# Side-chain replacements in a nanobody against a plasmid stabilization protein

The target is a plasmid stabilization protein from Actinomycetes.

Target sequence: MAERSRHPKKDVERALSRAEANQLKVEQNTNRGHKWGDVGCQDTDHAKKSVWSTPRNPGNHAKDLDKYTDGHKDHGR

Starting nanobody, numbered sequentially along the chain: QVQLVETGGGLVQAGGSLRLSCAASGSTSSINFMGWFRQAPGKEREFVATIRVRDDEPYYADSVKGRFTISRDNGKNMVYLQMHSLKPEDTAIYYCAAYRFSSGRGGRLNTYWGQGTQVTVSS

Modelled complex:
């Protein structure tokens, strides 16, 4: 099974791990660039949240990911 | 592929303690997280606690932090939920869960569930 790599910013990595712990899907992109990947809800009709490789403020980006997680964590079956 | 069996539920007075156990069997080598969810009557199933298998990092819902402790026994494919300071609002069916990431385009999270064990906390 392929595992994603760790995000280079530790605040963002913490938020991604929190999302996975709450049954959200974390996908790392195969294309390299400014976007590292996405966090997605189990309800595929819901928009994904973009994860940036080098966000201007990693702490605020992590808080935004935590907000996404909190809004979507109970949508799995 | 993966079977989960919960034990340890029961009736307990408020302020009391219980320890839940979950035994995993089958194709367990690719499981990324194991943990506990709960469902009270008339409510959606909610996250309680999980533990990341590779390094045993625990994650808790805010409502149980400081009262519940999740742990794992690598040698026996066991995960435990130690519950202290129980409240009537902790009353629910507690389900063991295991998450596996599937390979392929778009990747899917696969969750395996146990049958559940009832926890009832009386005032």
């Amino acid at each position: 099974m392929a595992e994603r790599s760790r995000h280079p910013k530790k605040d963002v990595e913490r938020a991604l791990s929190r999302a996975e712990a709450n049954q959200l899907k974390v996908e790392q992109n195969t294309n390299r660039g400014h976007k590292w990947g996405d966090v997605g809800c189990q309800d595929t009709d819901h928009a994904k949240k973009s994860v940036w490789s080098t966000p201007r403020n990693p702490g605020n980006h992590a808080k935004d990911l935590d907000k996404y997680t909190d809004g979507h964590k109970d949508h799995g079956r | 592929q993966v079977q989960l069996v919960e034990t340890g539920g029961g009736l307990v007075q408020a302020g009391g303690s219980l320890r839940l156990s979950c035994a995993a069997s089958g194709s367990t080598s690719s499981i990324n997280f194991m943990g506990w969810f709960r469902q009270a009557p008339g409510k959606e199933r909610e996250f309680v606690a999980t533990i990341r298998v590779r390094d045993d990092e625990p994650y808790y819902a805010d409502s149980v932090k400081g009262r519940f402790t999740i742990s794992r026994d690598n040698g026996k494919n066991m995960v435990y939920l130690q519950m202290h300071s129980l409240k009537p609002e902790d009353t629910a069916i507690y389900y063991c869960a295991a998450y596996r990431f599937s390979s392929g385009r778009g990747g899917r999270l696969n969750t395996y569930w146990g049958q559940g064990t009832q926890v009832t906390v009386s005032s």

All structures and binding effects described here are computed, and none are measured.

1. Q: Is the Y59→F mutant predicted to be a weaker or stronger partner for the target? A: Apparently neither. In the binder's CDR2, Y59 lies against S17, R18 and A21 of a target helix, and phenylalanine keeps those contacts. The ring seems to matter more than its hydroxyl. The starting nanobody remains the best design so far.

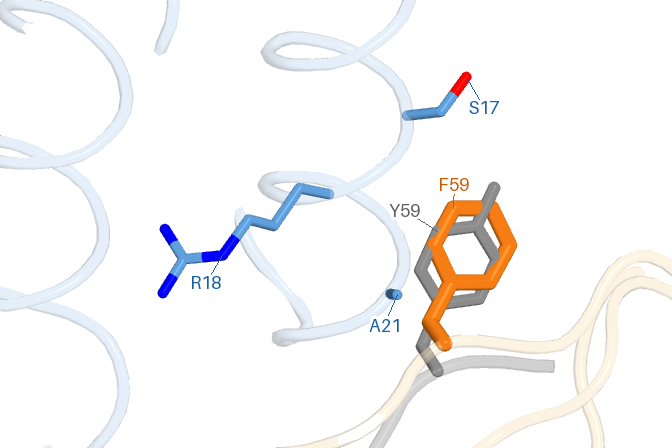
Y59→F beside target S17, R18 and A21, with the old side chain gray, the new one orange and target residues blue. Each close-up shows one of several predicted models, with close polar atoms joined by dashes; the description keeps to bonds found in a majority of the models.

2. Q: Does L109→D raise predicted binding? A: It doesn't; it lowers it. The binder's L109, in CDR3, rests against target Q23, whereas the mutant has no reliable docked position. Aspartate is shorter and costly to strip of water, so it may be a poor substitute in a nonpolar contact. Leucine stays.

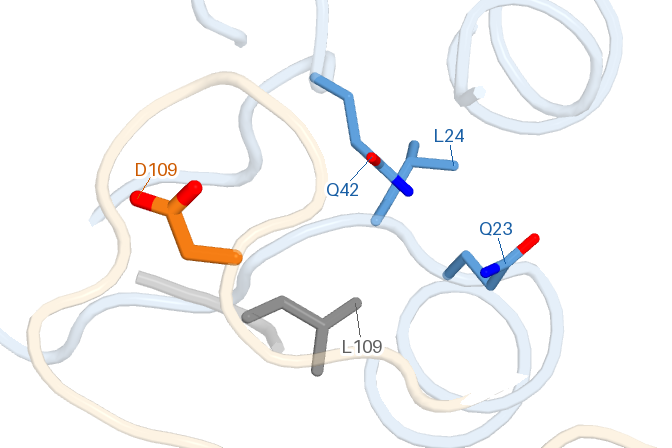
L109→D laid onto the earlier design's pose, near target Q23, L24 and Q42.

3. Q: What happens to predicted affinity when T50→Y is introduced into the binder? A: Affinity falls. T50 in CDR2 only grazes target A21, and with tyrosine the binding arrangement becomes uncertain. A large ring probably cannot fit so close to the helix, and the replacement is dropped.

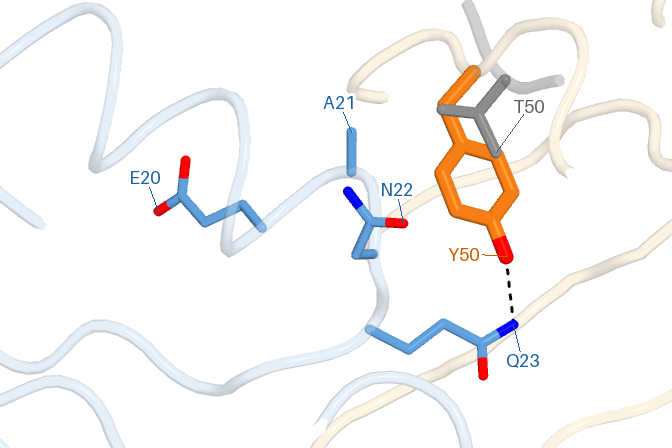
T50→Y with target E20, A21, N22 and Q23.

4. Q: Is the Y59→R mutant expected to bind more weakly or more strongly? A: More weakly, it appears, and it cannot be placed on the target with confidence. Arginine removes the CDR2 ring covering target S17, R18 and A21, and could bring a positive charge near R18. Since phenylalanine is tolerated, this position seems to prefer an uncharged ring. Tyrosine stays.

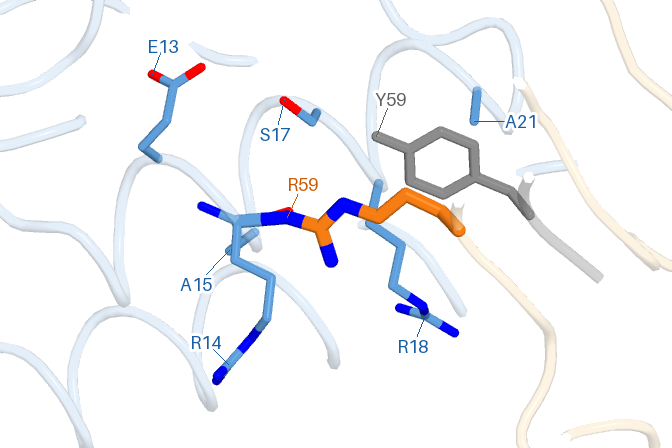
Y59→R with the target's helix around S17, R18 and A21.

5. Q: Do F101→Y and T111→P together raise predicted binding? A: They don't; they lower it. In the binder's CDR3, F101 leans on target E20 and T111 hydrogen-bonds to target Q23. The mutant has no dependable pose. Proline cannot make threonine's side-chain bond and constrains the backbone, while tyrosine lengthens the ring with a hydroxyl. Either could be responsible, and neither is kept.

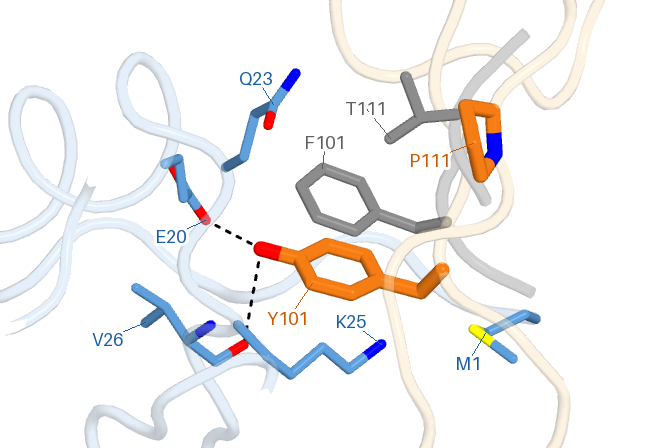
F101→Y and T111→P with target E20, Q23, K25 and V26.

6. Q: What happens to modelled affinity with L109→R? A: Affinity falls. Leucine's contact from CDR3 to target Q23 gives way to a complex of uncertain geometry. Both a negative and a positive side chain have now fared worse here, which suggests that the position wants nonpolar character. Leucine again stays.

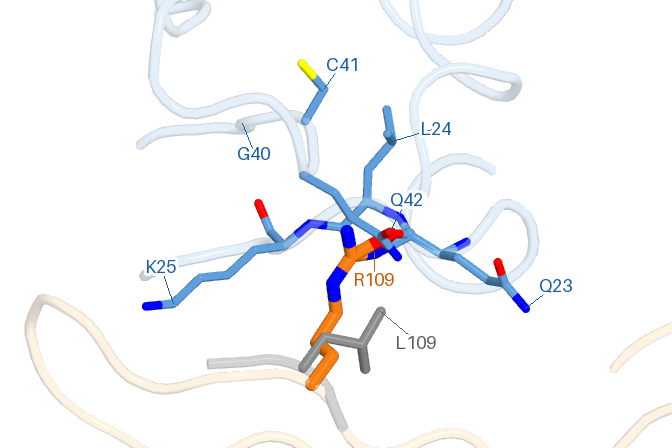
L109→R near target Q23, L24, K25 and Q42.

7. Q: Is the mutant with F33→K and F101→N a weaker or stronger predicted partner? A: Weaker, it appears. The binder's F33 in CDR1 covers target E20 and A21, and its F101 also meets E20. With both rings gone, no convincing pose emerges. Lysine could in principle pair with glutamate, but any such benefit apparently fails to offset the changes. Their effects cannot be separated, and both are discarded.

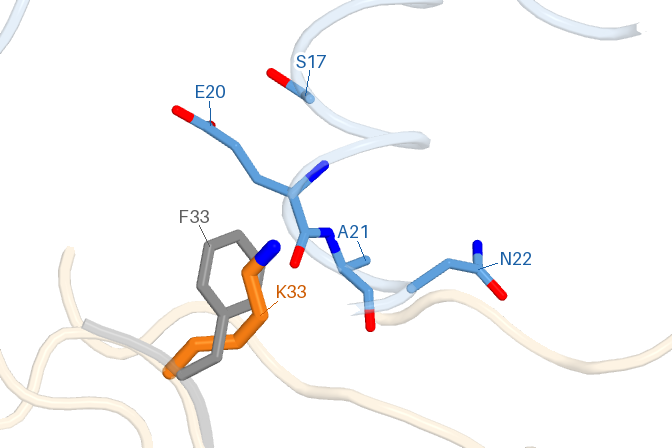
F33→K laid onto the earlier design's pose, with target S17, E20, A21 and N22.

8. Q: Does combining F33→H with Y99→I raise computed binding? A: It doesn't; it lowers it. The binder's Y99, in CDR3, touches target A21 and Q23 and hydrogen-bonds to the A21 backbone. Isoleucine has neither its ring nor its hydroxyl, and histidine offers target E20 and A21 a smaller, more polar ring than F33. Either change might explain the unsettled docking. Neither is retained.

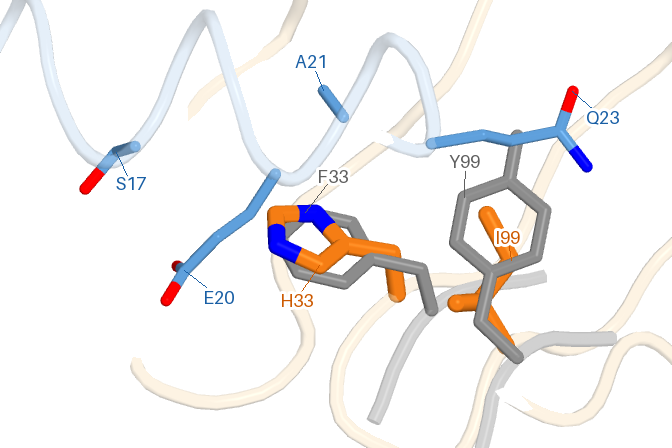
Y99→I and F33→H with target S17, E20, A21 and Q23.

9. Q: What happens to predicted affinity when R52→I is introduced? A: Affinity falls. R52 in the binder's CDR2 hydrogen-bonds to target S17, and the mutant finds no trustworthy placement. Isoleucine is shorter and has no side-chain donor, so losing that bond is a plausible cause. Arginine stays.

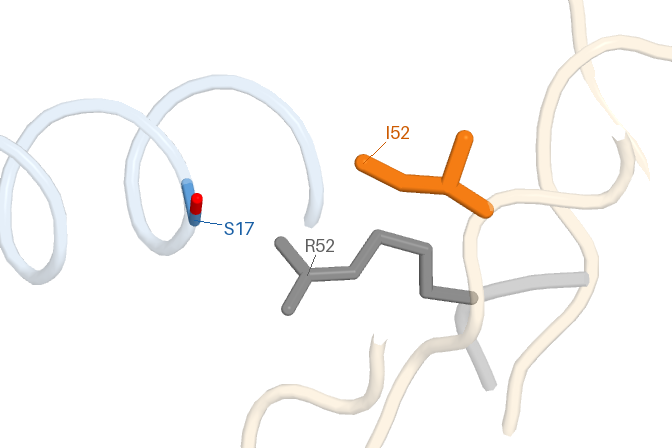
R52→I beside target S17.

10. Q: Is the mutant carrying F33→W and Y99→K predicted to be weaker or stronger? A: Weaker, it appears, with its orientation on the target left in doubt. Tryptophan may crowd target E20 and A21, while lysine puts a flexible, charged chain where a ring meets target A21 and Q23. The blame cannot be divided, and the binder keeps F33 and Y99.

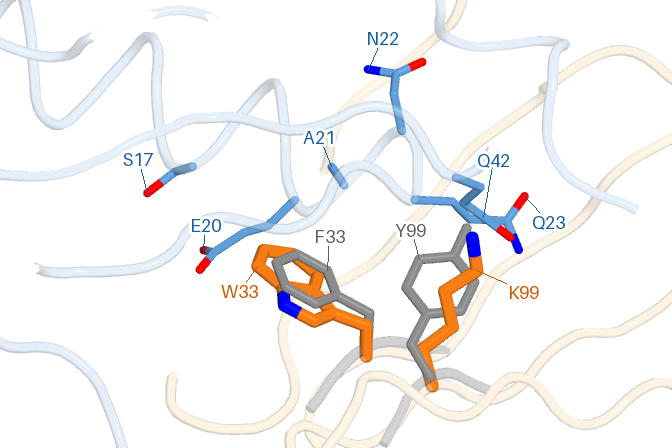
Y99→K and F33→W laid onto the earlier design's pose, near target E20, A21, N22 and Q23.

11. Q: Does F101→I raise predicted binding? A: It doesn't; binding is about flat. Isoleucine sits against target E20 just as phenylalanine does, so this CDR3 contact does not seem to require an aromatic ring. The starting nanobody is still the best design so far.

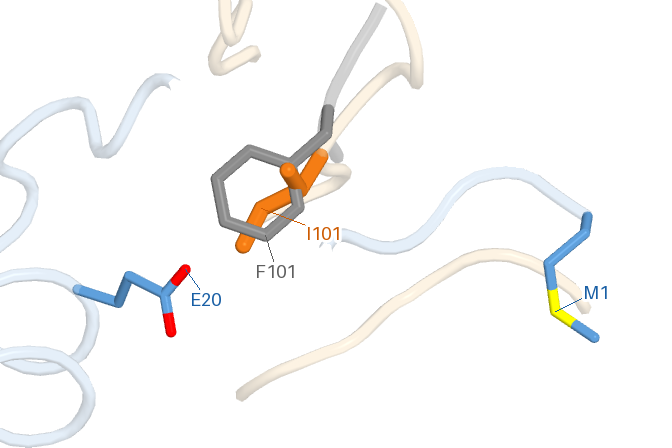
F101→I with target M1 and E20.

12. Q: What happens to computed affinity when G104→L enters the binder? A: Affinity rises sharply. G104 in CDR3 has no consistent contact with the target, but leucine reaches target A2. The binder's neighboring S103 also gains a backbone-to-backbone hydrogen bond with A2 and a contact with target R4. Leucine probably adds nonpolar surface while steadying a flexible loop. This mutant becomes the best design so far.

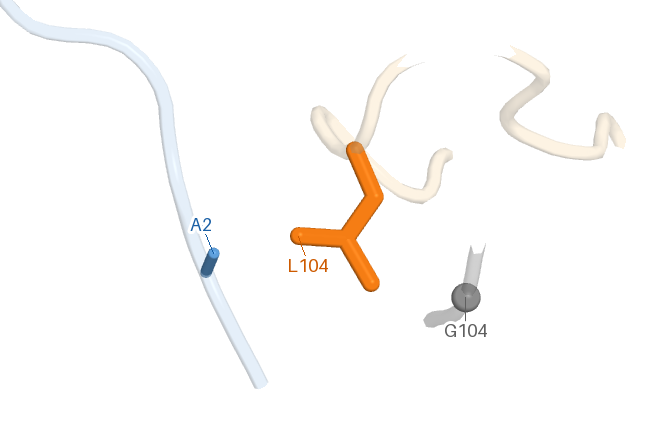
G104→L near target A2, with the old binder laid onto the new pose.

13. Q: Do L104→M and L109→A make a weaker or stronger predicted partner? A: Weaker, it appears. M104 only brushes target A2 and E27, where leucine sits firmly on A2. A109 gives up leucine's contacts with target Q23 and Q42 and just skims K25. Elsewhere, the binder's Y59 loses target R18, and its Y99 leaves target A21 to bond with the L24 backbone. Looser CDR3 packing may let the interface slip, though neither replacement is isolated. Both leucines stay.

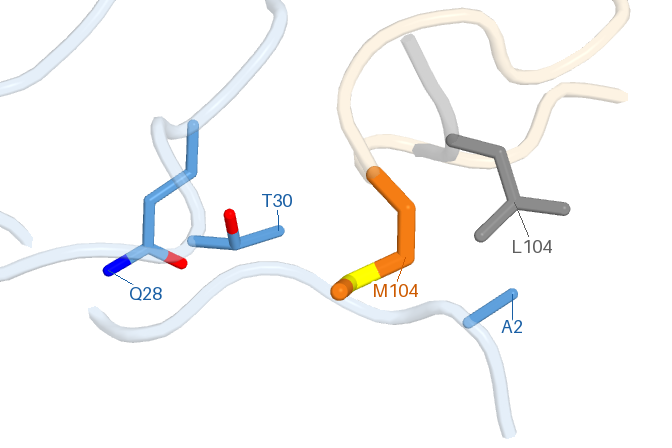
L104→M with target A2, Q28 and T30.

14. Q: Does the pairing of V53→A and G107→R raise modelled binding? A: It doesn't; it lowers it greatly. V53 in CDR2 has no lasting target contact, and G107 in CDR3 lies lightly against target K25 and E27. The mutant yields no credible pose. Arginine might clash, repel K25 or disturb a turn that needs glycine, but an indirect effect of V53→A is also possible. Both are dropped.

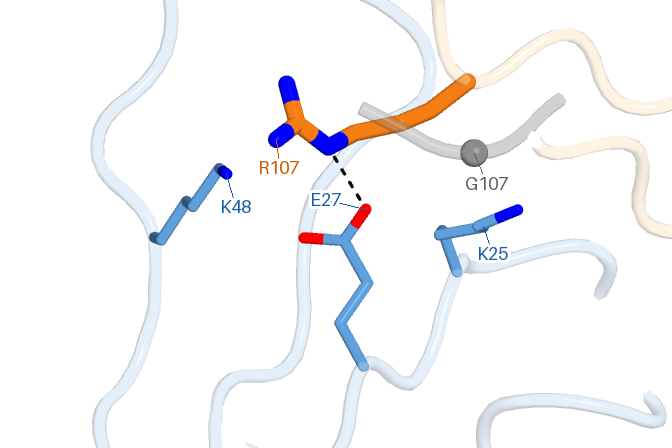
G107→R with target K25, E27 and K48.

15. Q: What happens to predicted affinity with F101→A? A: Affinity rises substantially. Alanine still touches target E20, and its backbone now hydrogen-bonds to that of V26 in a target strand. The binder's S102 gains contacts with target R4 and E20, including a hydrogen bond to E20. In exchange, binder S103 lets go of target A2 and R4, and binder L109 leaves Q23. A small side chain seems to let CDR3 settle against the strand, which the bulkier isoleucine did not achieve. This mutant, with L104 and A101, is now the best design so far.

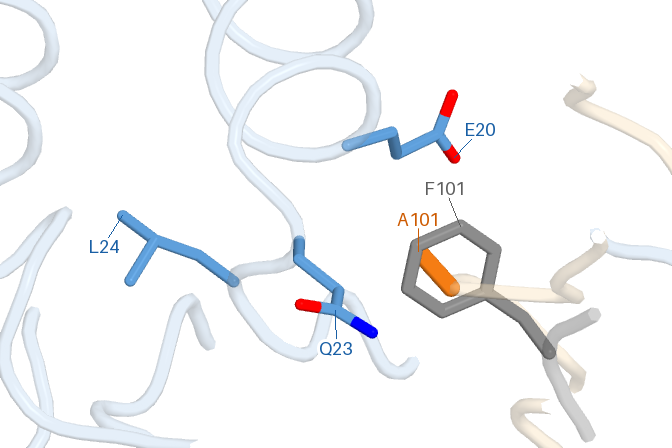
F101→A with target E20, Q23 and L24.

16. Q: Is the mutant with I31→L and Y99→F expected to be a weaker or stronger partner? A: Stronger, it appears. Position 31 in CDR1 makes no regular target contact with either side chain. F99 keeps the ring against target Q23 but loses tyrosine's hydrogen bond to the target's A21 backbone, and the binder's T50 gains a bond to that backbone. The handover may be favorable, although an indirect contribution from L31 cannot be excluded. Both replacements join the best design so far.

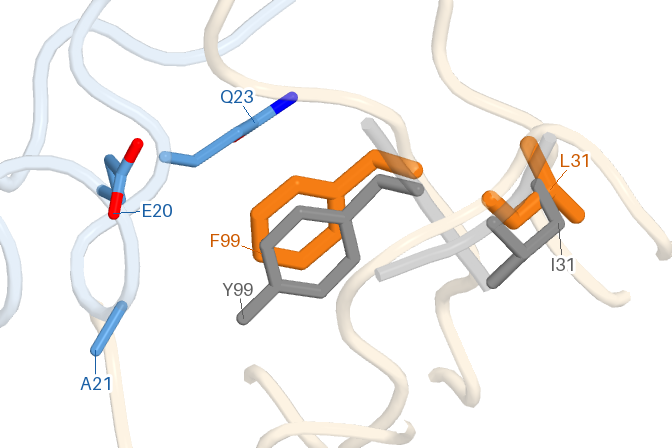
Y99→F and I31→L with target E20, A21 and Q23.

17. Q: Does A101→Y raise predicted binding? A: It doesn't; it lowers it by a wide margin. Tyrosine still meets target E20 and bonds to the L24 backbone, but the backbone pairing with V26 disappears, as does binder S102's hold on target R4 and E20. New contacts from binder R105 to target T30 and binder L109 to target Q23 do not compensate. Bulk here probably lifts CDR3 off the strand, so alanine stays.

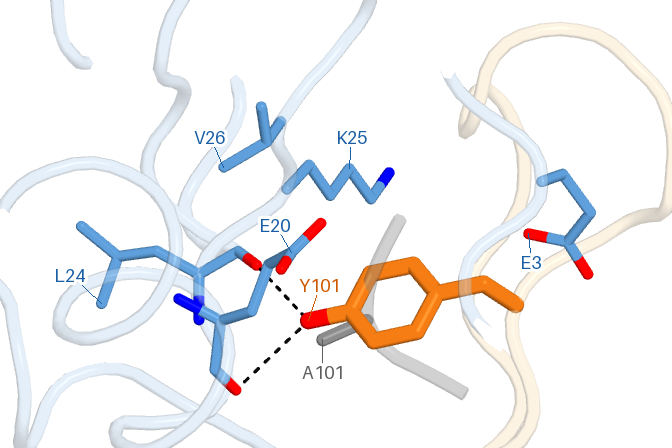
A101→Y with target E20, L24, K25 and V26, the old binder laid onto the new pose.

18. Q: What happens to modelled affinity when T50→L is introduced? A: Affinity falls steeply. By now the binder's T50 both nestles against target A21 and hydrogen-bonds to its backbone. Leucine is larger and lacks the hydroxyl, and the mutant's docking is unresolved. Together with the tyrosine result, this suggests a tight space suited to a small polar side chain. Threonine stays.

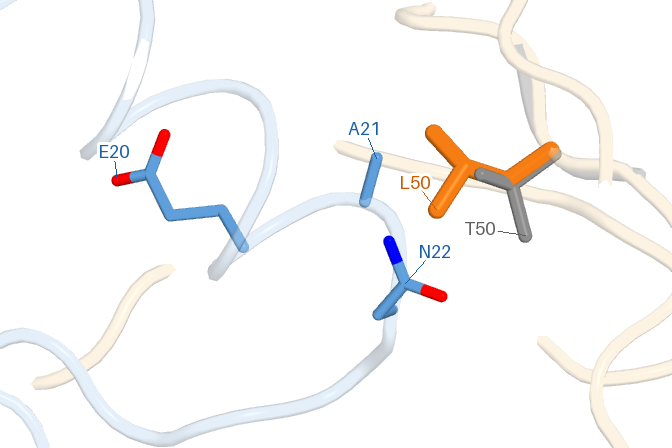
T50→L laid onto the earlier design's pose, with target E20, A21 and N22.

19. Q: Do L104→I and L109→I give a weaker or stronger predicted partner? A: Apparently neither. I104 keeps the contact and backbone bond with target A2, while trading Q28 for T30. I109 stays on target K25 and adds E27, and framework F47 loses its backbone hydrogen bond to target D74. Similar nonpolar side chains seem acceptable at these CDR3 positions, at least as a pair. The leucines are retained.

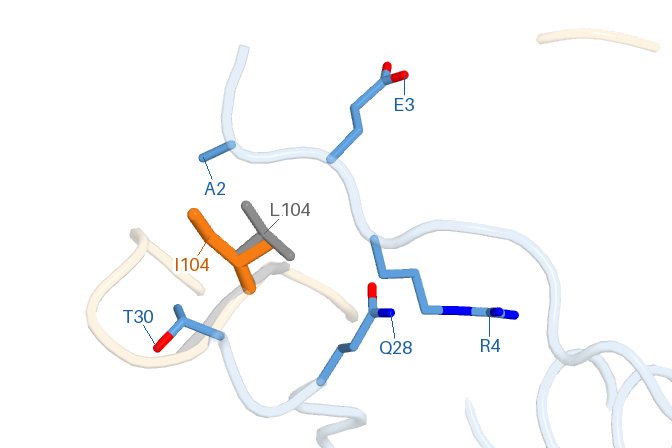
L104→I with target A2, R4, Q28 and T30.

The best design overall carries I31→L, Y99→F, F101→A and G104→L. It is predicted to bind far better than the starting nanobody, with a confidently modelled interface.

Final sequence: QVQLVETGGGLVQAGGSLRLSCAASGSTSSLNFMGWFRQAPGKEREFVATIRVRDDEPYYADSVKGRFTISRDNGKNMVYLQMHSLKPEDTAIYYCAAFRASSLRGGRLNTYWGQGTQVTVSS

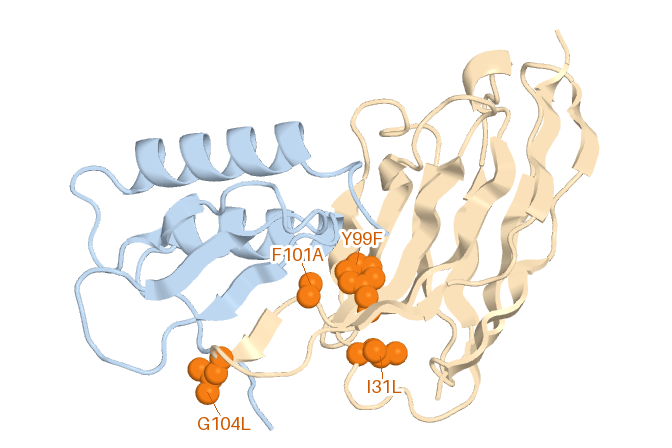
The final complex, with the target pale blue, the binder pale orange and side chains that differ from the start as orange spheres.

So what does this target want? Along its helix from S17 to N22, the predictions favor an uncharged ring at binder position 59, a hydrogen-bonding arginine at 52 and a small threonine at 50. Binder F33 and F99 provide rings against target E20, A21 and Q23, though both were only varied alongside other positions. Target Q23 also meets binder F37, T111 and W113.

The largest predicted gains come from CDR3. They favor alanine at 101 and a branched nonpolar side chain at 104, near target A2. In the final model, the backbone of this loop pairs with target V26 and Q28, binder S102 bonds to target E20, and binder R105 forms salt bridges with target E27 and D38. Position 109, beside target K25, suits leucine or isoleucine.

The predictions argue against bulk at binder positions 50 and 101, charge at 109, arginine at 59 and isoleucine at 52. They favor keeping the binder's hold on the helix while leaving CDR3 room to lie along the target's strand.